The target was a type II toxin-antitoxin system RelE/ParE family toxin.

Target sequence: MGKLHYSRQAREDLFDIWLYVALHHSDALADAIYDRIAERCARLAAHPKLGALRSDIGPEARALVVERWLVLYRVTDYGAQVVRVIDGARDISMIGWNPE

Starting binder: MNLEEFMKKFVEEGGTSEARLRLLQEMLDDPEVKSQEEKLELTKGANRFFLIVIKRKEAEANQ

In silico complex, binder last:
């Protein structure tokens, strides 16, 4: 079975999402959103090509949609690396793609 | 580092977002933390503690 890695930027993206939801709704809902994203991303370890290619975002970038969130990741030798997690309603052109 | 150690160091370093990021990464990079489920629970714990700290700071500022 492959491995799933979250980049530093992806961990900060997730924290920003968590904090926003916790402050505006509840920490219980924020945890639930974390669980949903983590569950969907965990599938990438064994099935790294599940998400669609998004070469418009970056070389070998792929996207996995989780409700309103867009998980941007790449296939690696060990499995997959989540590079960003963003609100799908945001302007994608403003997003930096810096794997590693 | 475990979550208890994270909480102590985070407060000692001023409870900043930069401290949270560095200390959380150090905690998740611990070789004794092996599963994604364990990493998720540690992350949730750190997030809740950060929320407690910033809400405390807000309450103190409003006094």
């Amino acid at each position: 079975m492959g491995k799933l890695h979250y980049s530093r930027q992806a961990r900060e993206d997730l924290f920003d999402i968590w904090l926003y939801v916790a402050l505006h709704h509840s920490d219980a809902l924020a945890d639930a959103i974390y669980d949903r994203i983590a569950e969907r991303c965990a599938r990438l370890a064994a099935h790294p090509k599940l998400g669609a290619l998004r070469s418009d975002i970056g070389p070998e970038a792929r996207a996995l949609v989780v409700e309103r969130w867009l998980v941007l990741y790449r296939v690696t030798d060990y499995g997959a690396q989540v590079v960003r997690v963003i609100d799908g309603a945001r302007d994608i052109s403003m997003i930096g793609w810096n794997p590693e | 580092m475990n979550l208890e150690e994270f909480m102590k160091k985070f407060v000692e370093e001023g409870g900043t977002s930069e401290a949270r990021l560095r200390l959380l990464q150090e905690m998740l990079d611990d070789p004794e933390v092996k599963s994604q489920e364990e990493k998720l629970e540690l992350t949730k714990g750190a997030n809740r503690f950060f929320l407690i700290v910033i809400k405390r700071k807000e309450a103190e500022a409003n006094q």

All structures here were model-generated, and the effects on binding were predicted from them rather than measured.

The first mutant, p.Ser17Lys in the binder's second helix, ranked far better than the start and became the current lead. The starting design could not be placed reliably on the target, whereas Lys17 lay against target Phe15 and formed a salt bridge with target Asp16. Lysine probably suited this spot because it offers both a hydrocarbon stem for the ring and a positive tip for the acid.

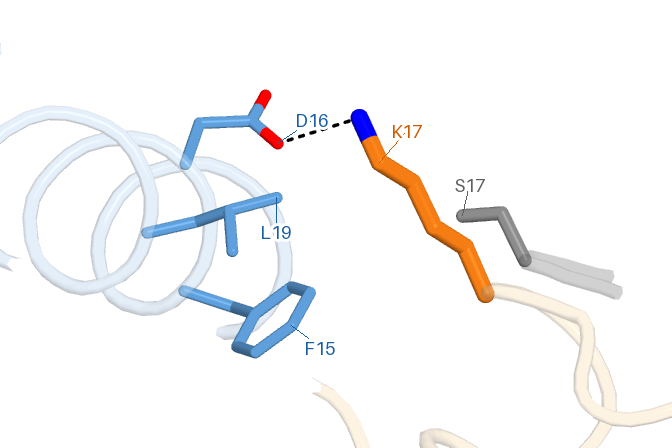
The p.Ser17Lys swap, with the old side chain gray, the new one orange, and target Phe15, Asp16 and Leu19 blue. The close-ups each come from a single predicted structure, whose polar contacts are dashed; the description keeps to bonds found in a majority of the models.

Pairing p.Gln25Glu with p.Asn47Met made predicted affinity fall sharply. In the current lead, Gln25 on helix 2 hydrogen-bonded to target Arg11, and Asn47 on helix 3 rested against target Phe15 and Trp18. The mutant had no convincing binding mode, and this comparison alone could not apportion the blame.

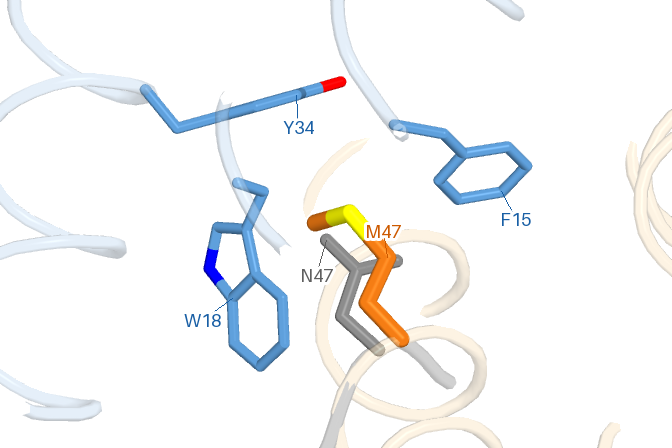
The p.Asn47Met swap beside target Phe15, Trp18 and Tyr34.

With p.Gln25Asp, the binder was predicted to bind more weakly. The hydrogen bond to target Arg11 became a salt bridge, but the new charge may not have repaid the cost of shedding water.

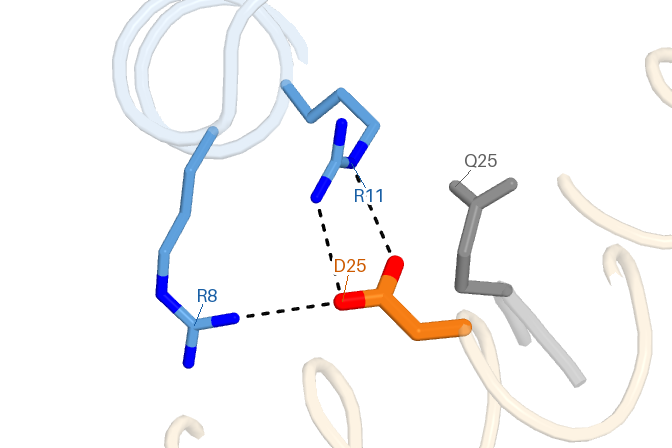
The p.Gln25Asp swap with target Arg8 and Arg11.

The helix 3 swap p.Leu51Val ranked worse than the current lead. Leucine had reached target Trp18 and Leu23, while valine kept only Trp18. The shorter side chain apparently could not span this hydrophobic patch.

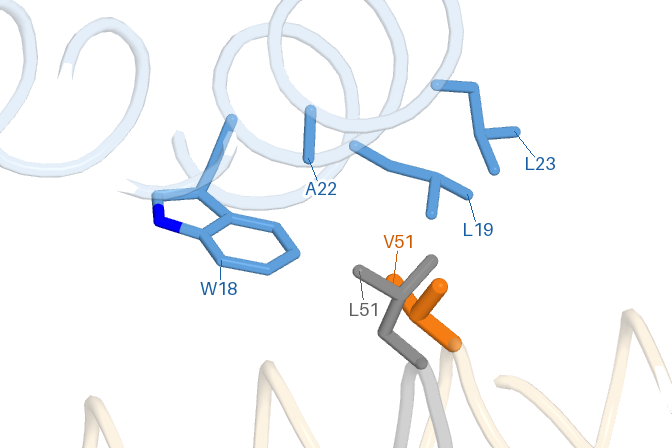
Target Trp18, Leu19, Ala22 and Leu23 around p.Leu51Val.

By the model, p.Lys44Asn was far less likely to bind. Lys44, on helix 3, had lain along target Asp31 and formed a salt bridge with target Asp35; with asparagine, no dependable complex emerged. These acids seemed to call for lysine's length and positive charge.

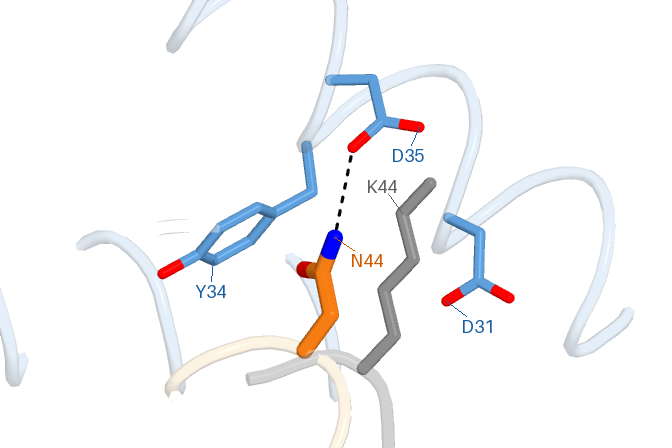
The p.Lys44Asn swap near target Asp31, Tyr34 and Asp35.

On its own, p.Asn47Met ranked far worse. The binder again lacked a credible placement, so this swap was enough to reproduce the earlier double mutant's decline. Methionine often suits aromatic neighbors, but it may have been too long for the space asparagine occupied against target Phe15 and Trp18.

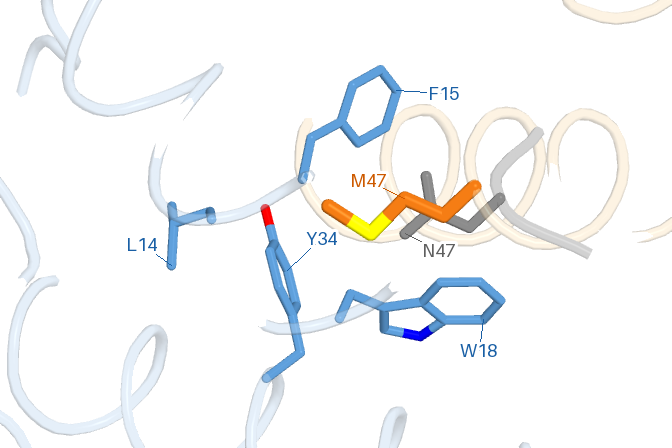
Target Leu14, Phe15, Trp18 and Tyr34 around p.Asn47Met.

The p.Gln25Met mutant was expected to be a weaker binder. Methionine still touched target Arg11 but gave up glutamine's hydrogen bond, and binder Leu21 lost contact with the same arginine. Nonpolar contact appeared to be a poor substitute here.

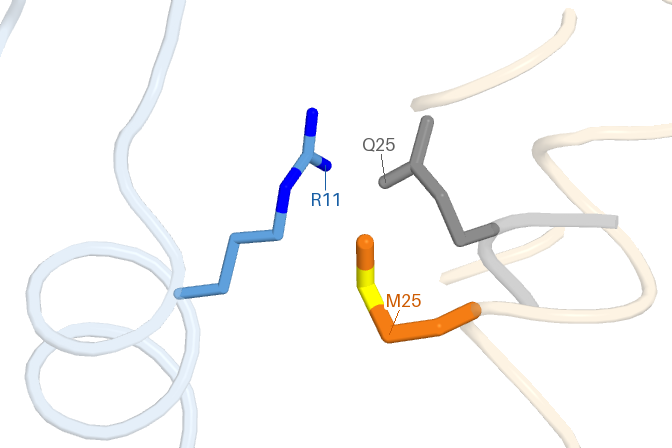
The p.Gln25Met swap beside target Arg11.

Predicted affinity fell with p.Gln25Glu alone. Glutamate replaced the hydrogen bond to target Arg11 with a salt bridge, while binder Leu21 left that arginine and binder Ile54 met target Leu19. As with aspartate, a complementary charge did not improve on glutamine in this background.

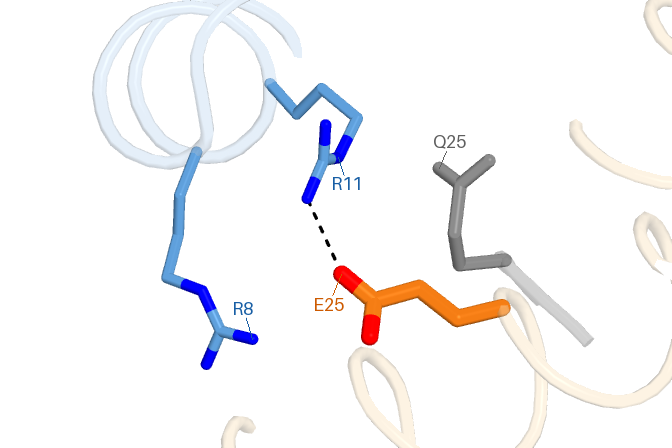
The p.Gln25Glu swap with target Arg8 and Arg11.

The mutant combining p.Arg20Phe and p.Gln25Asp was predicted to bind far more tightly, and both helix 2 swaps joined Lys17 in the current lead. Phe20 lay against target Phe15, as arginine had, while Asp25 leaned on target Arg8 and formed salt bridges with it and target Arg11. Binder Lys17 added a salt bridge to target Glu12 and binder Leu28 reached target Arg11, although binder Leu21 and Asn47 lost touch with target Arg11 and Phe15, respectively.

Because p.Gln25Asp alone had ranked worse, the difference pointed to Phe20, whose ring may have matched target Phe15 better than a charged chain did. Whether Asp25 outperformed glutamine once Phe20 was present remained untested.

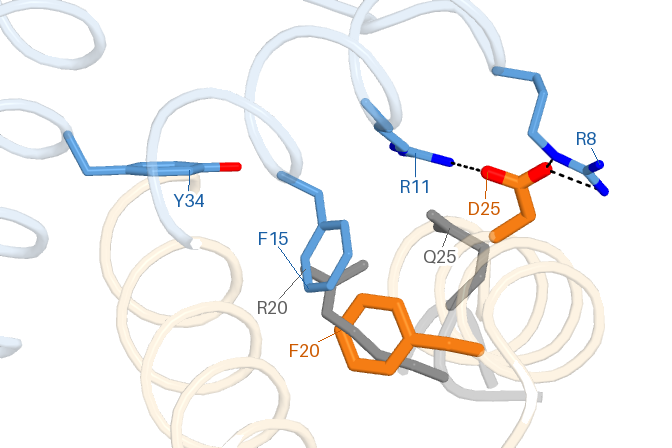
The p.Arg20Phe and p.Gln25Asp swaps with target Arg8, Arg11, Phe15 and Tyr34.

Against this new lead, p.Leu28Lys ranked worse. Leucine had rested on target Arg11, but lysine found no lasting partner, plausibly because like charges repelled. Binder Asp29 also lost its salt bridge to that arginine, and binder Gln36 its hydrogen bond to the backbone of target Leu4. New contacts from binder Leu21 and Asn47 to target Phe15 evidently did not compensate.

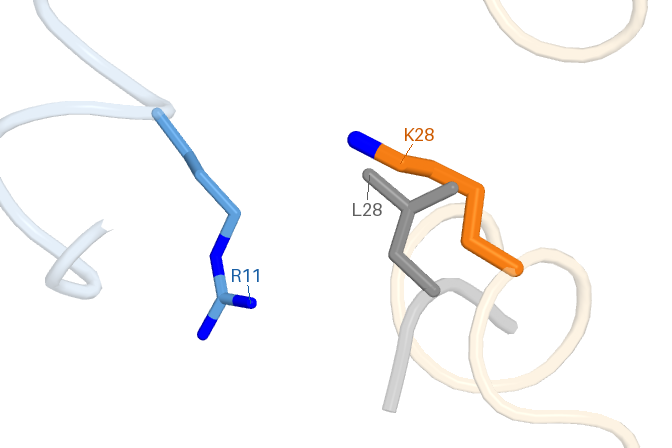
The p.Leu28Lys swap beside target Arg11.

Introducing p.Thr43Leu in helix 3 lowered predicted affinity steeply. Both side chains contacted target Tyr34, but binder Leu40 lost target Ala38 and binder Gln36 lost its hydrogen bond to target Leu4. The bulkier leucine may have nudged this end of the helix away, though the contacts did not fully explain so large a drop.

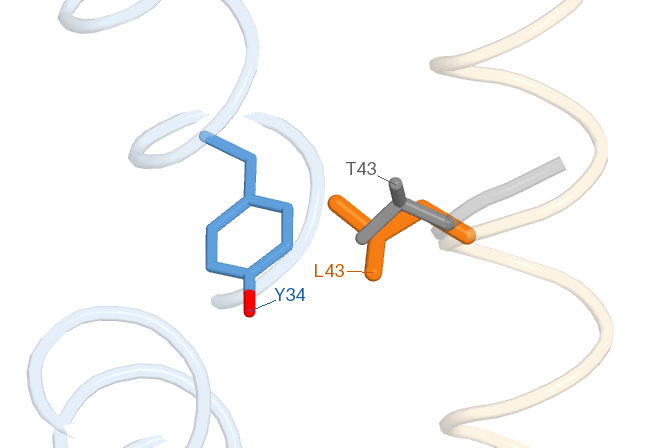
The p.Thr43Leu swap next to target Tyr34.

Together, p.Asn47Gly and p.Ile54Tyr gave what was expected to be a much weaker binder. Gly47 only grazed target Phe15 and Trp18, where asparagine had sat against the tryptophan. Farther along helix 3, Tyr54 engaged target Leu23, which isoleucine had merely brushed. Binder Leu28 and Lys44 also lost packing against target Arg11 and Asp31, respectively. Glycine could have left a gap and loosened the helix, but neither swap was tested alone.

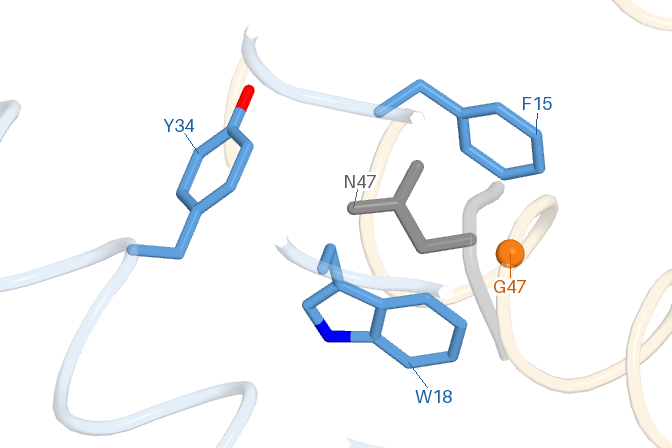
The p.Asn47Gly swap with target Phe15, Trp18 and Tyr34.

The helix 2 swap p.Arg22Glu left predicted affinity about the same and was not kept. Either residue only skimmed target Arg8, which probably explained why reversing the charge mattered so little.

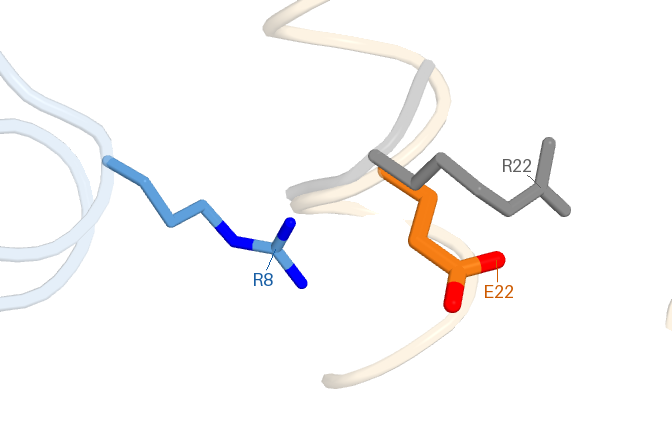
The p.Arg22Glu swap near target Arg8.

With p.Asp25Glu, the design was less likely to bind, by the model. Glutamate kept the salt bridge to target Arg8 but not the one to target Arg11, which also lost contact with binder Leu28. The shorter aspartate seemed better placed to serve both arginines.

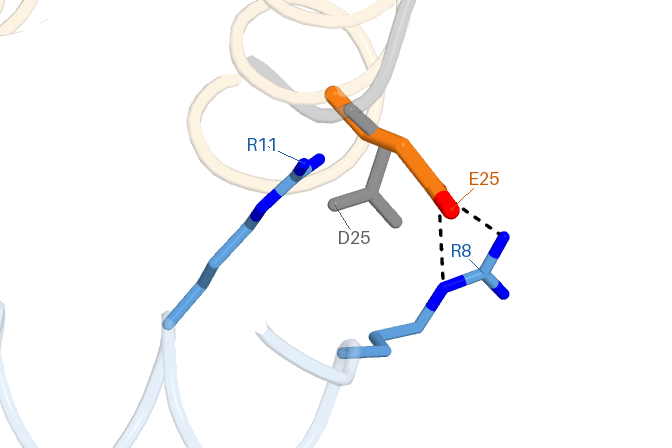
Target Arg8 and Arg11 beside p.Asp25Glu.

A mutant carrying p.Leu21His and p.Gln36Val ranked worse. Leu21 had contacted target Arg8 and Glu12, whereas histidine met target Glu12 and Phe15, and binder Lys17 lost its salt bridge to that glutamate. On helix 3, valine gave up glutamine's contact with target Leu4, including the backbone hydrogen bond. Either swap could have caused the decline.

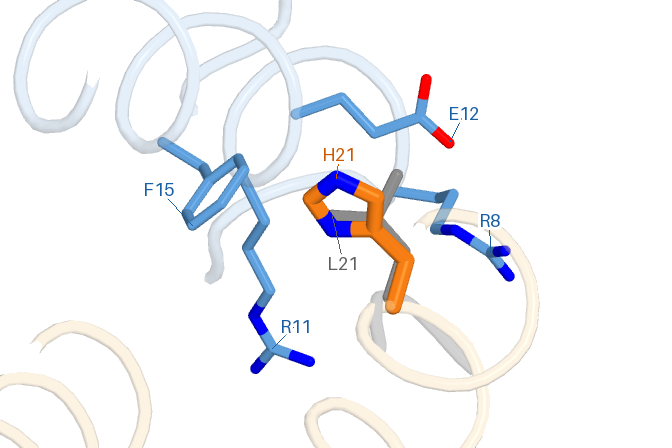
The p.Leu21His swap among target Arg8, Arg11, Glu12 and Phe15.

Predicted affinity rose with p.Leu40Asp in helix 3, and this mutant became the current lead. Leucine had touched target Tyr34 and Ala38; aspartate stayed against the tyrosine and added a hydrogen bond to it, while binder Lys44 settled against target Tyr34 and Asp35. These gains apparently outweighed the loss of binder Gln36's hydrogen bond to target Leu4 and the approach of binder Glu41 to the like-charged target Asp35.

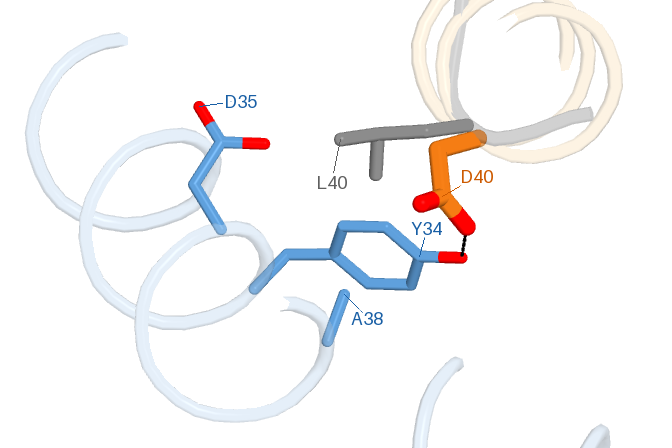
The p.Leu40Asp swap with target Tyr34, Asp35 and Ala38.

The best design overall carried p.Ser17Lys, p.Arg20Phe, p.Gln25Asp and p.Leu40Asp. It ranked far better than the start and had a confidently predicted interface.

Final binder: MNLEEFMKKFVEEGGTKEAFLRLLDEMLDDPEVKSQEEKDELTKGANRFFLIVIKRKEAEANQ

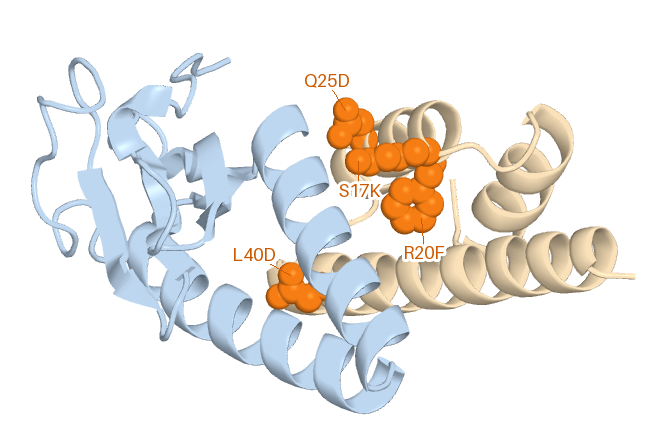
The whole final complex, with the target pale blue, the binder pale orange and side chains that differ from the start as orange spheres.

On binder helix 2, the predictions favored a long cation at position 17 for target Glu12, Phe15 and Asp16, and an aromatic ring at 20 for target Phe15. Alongside Phe20, they preferred aspartate to glutamate at 25. That residue, with binder Leu21, Leu28 and Asp29, covered target Arg8 and Arg11.

On helix 3, they favored a short hydrogen-bond acceptor at 40 and a compact threonine at 43 for target Tyr34, lysine at 44 for target Asp35, asparagine at 47 for target Trp18, and leucine at 51 to span target Trp18 and Leu23. Binder Arg48 paired with target Asp27 and Asp31, while binder Phe50 and Ile54 covered the hydrophobic surface around target Leu19, though none of these was varied alone. The predictions argued against larger side chains at 43 or 47, shorter ones at 44 or 51, a positive charge at 28, and assuming that every new salt bridge helps.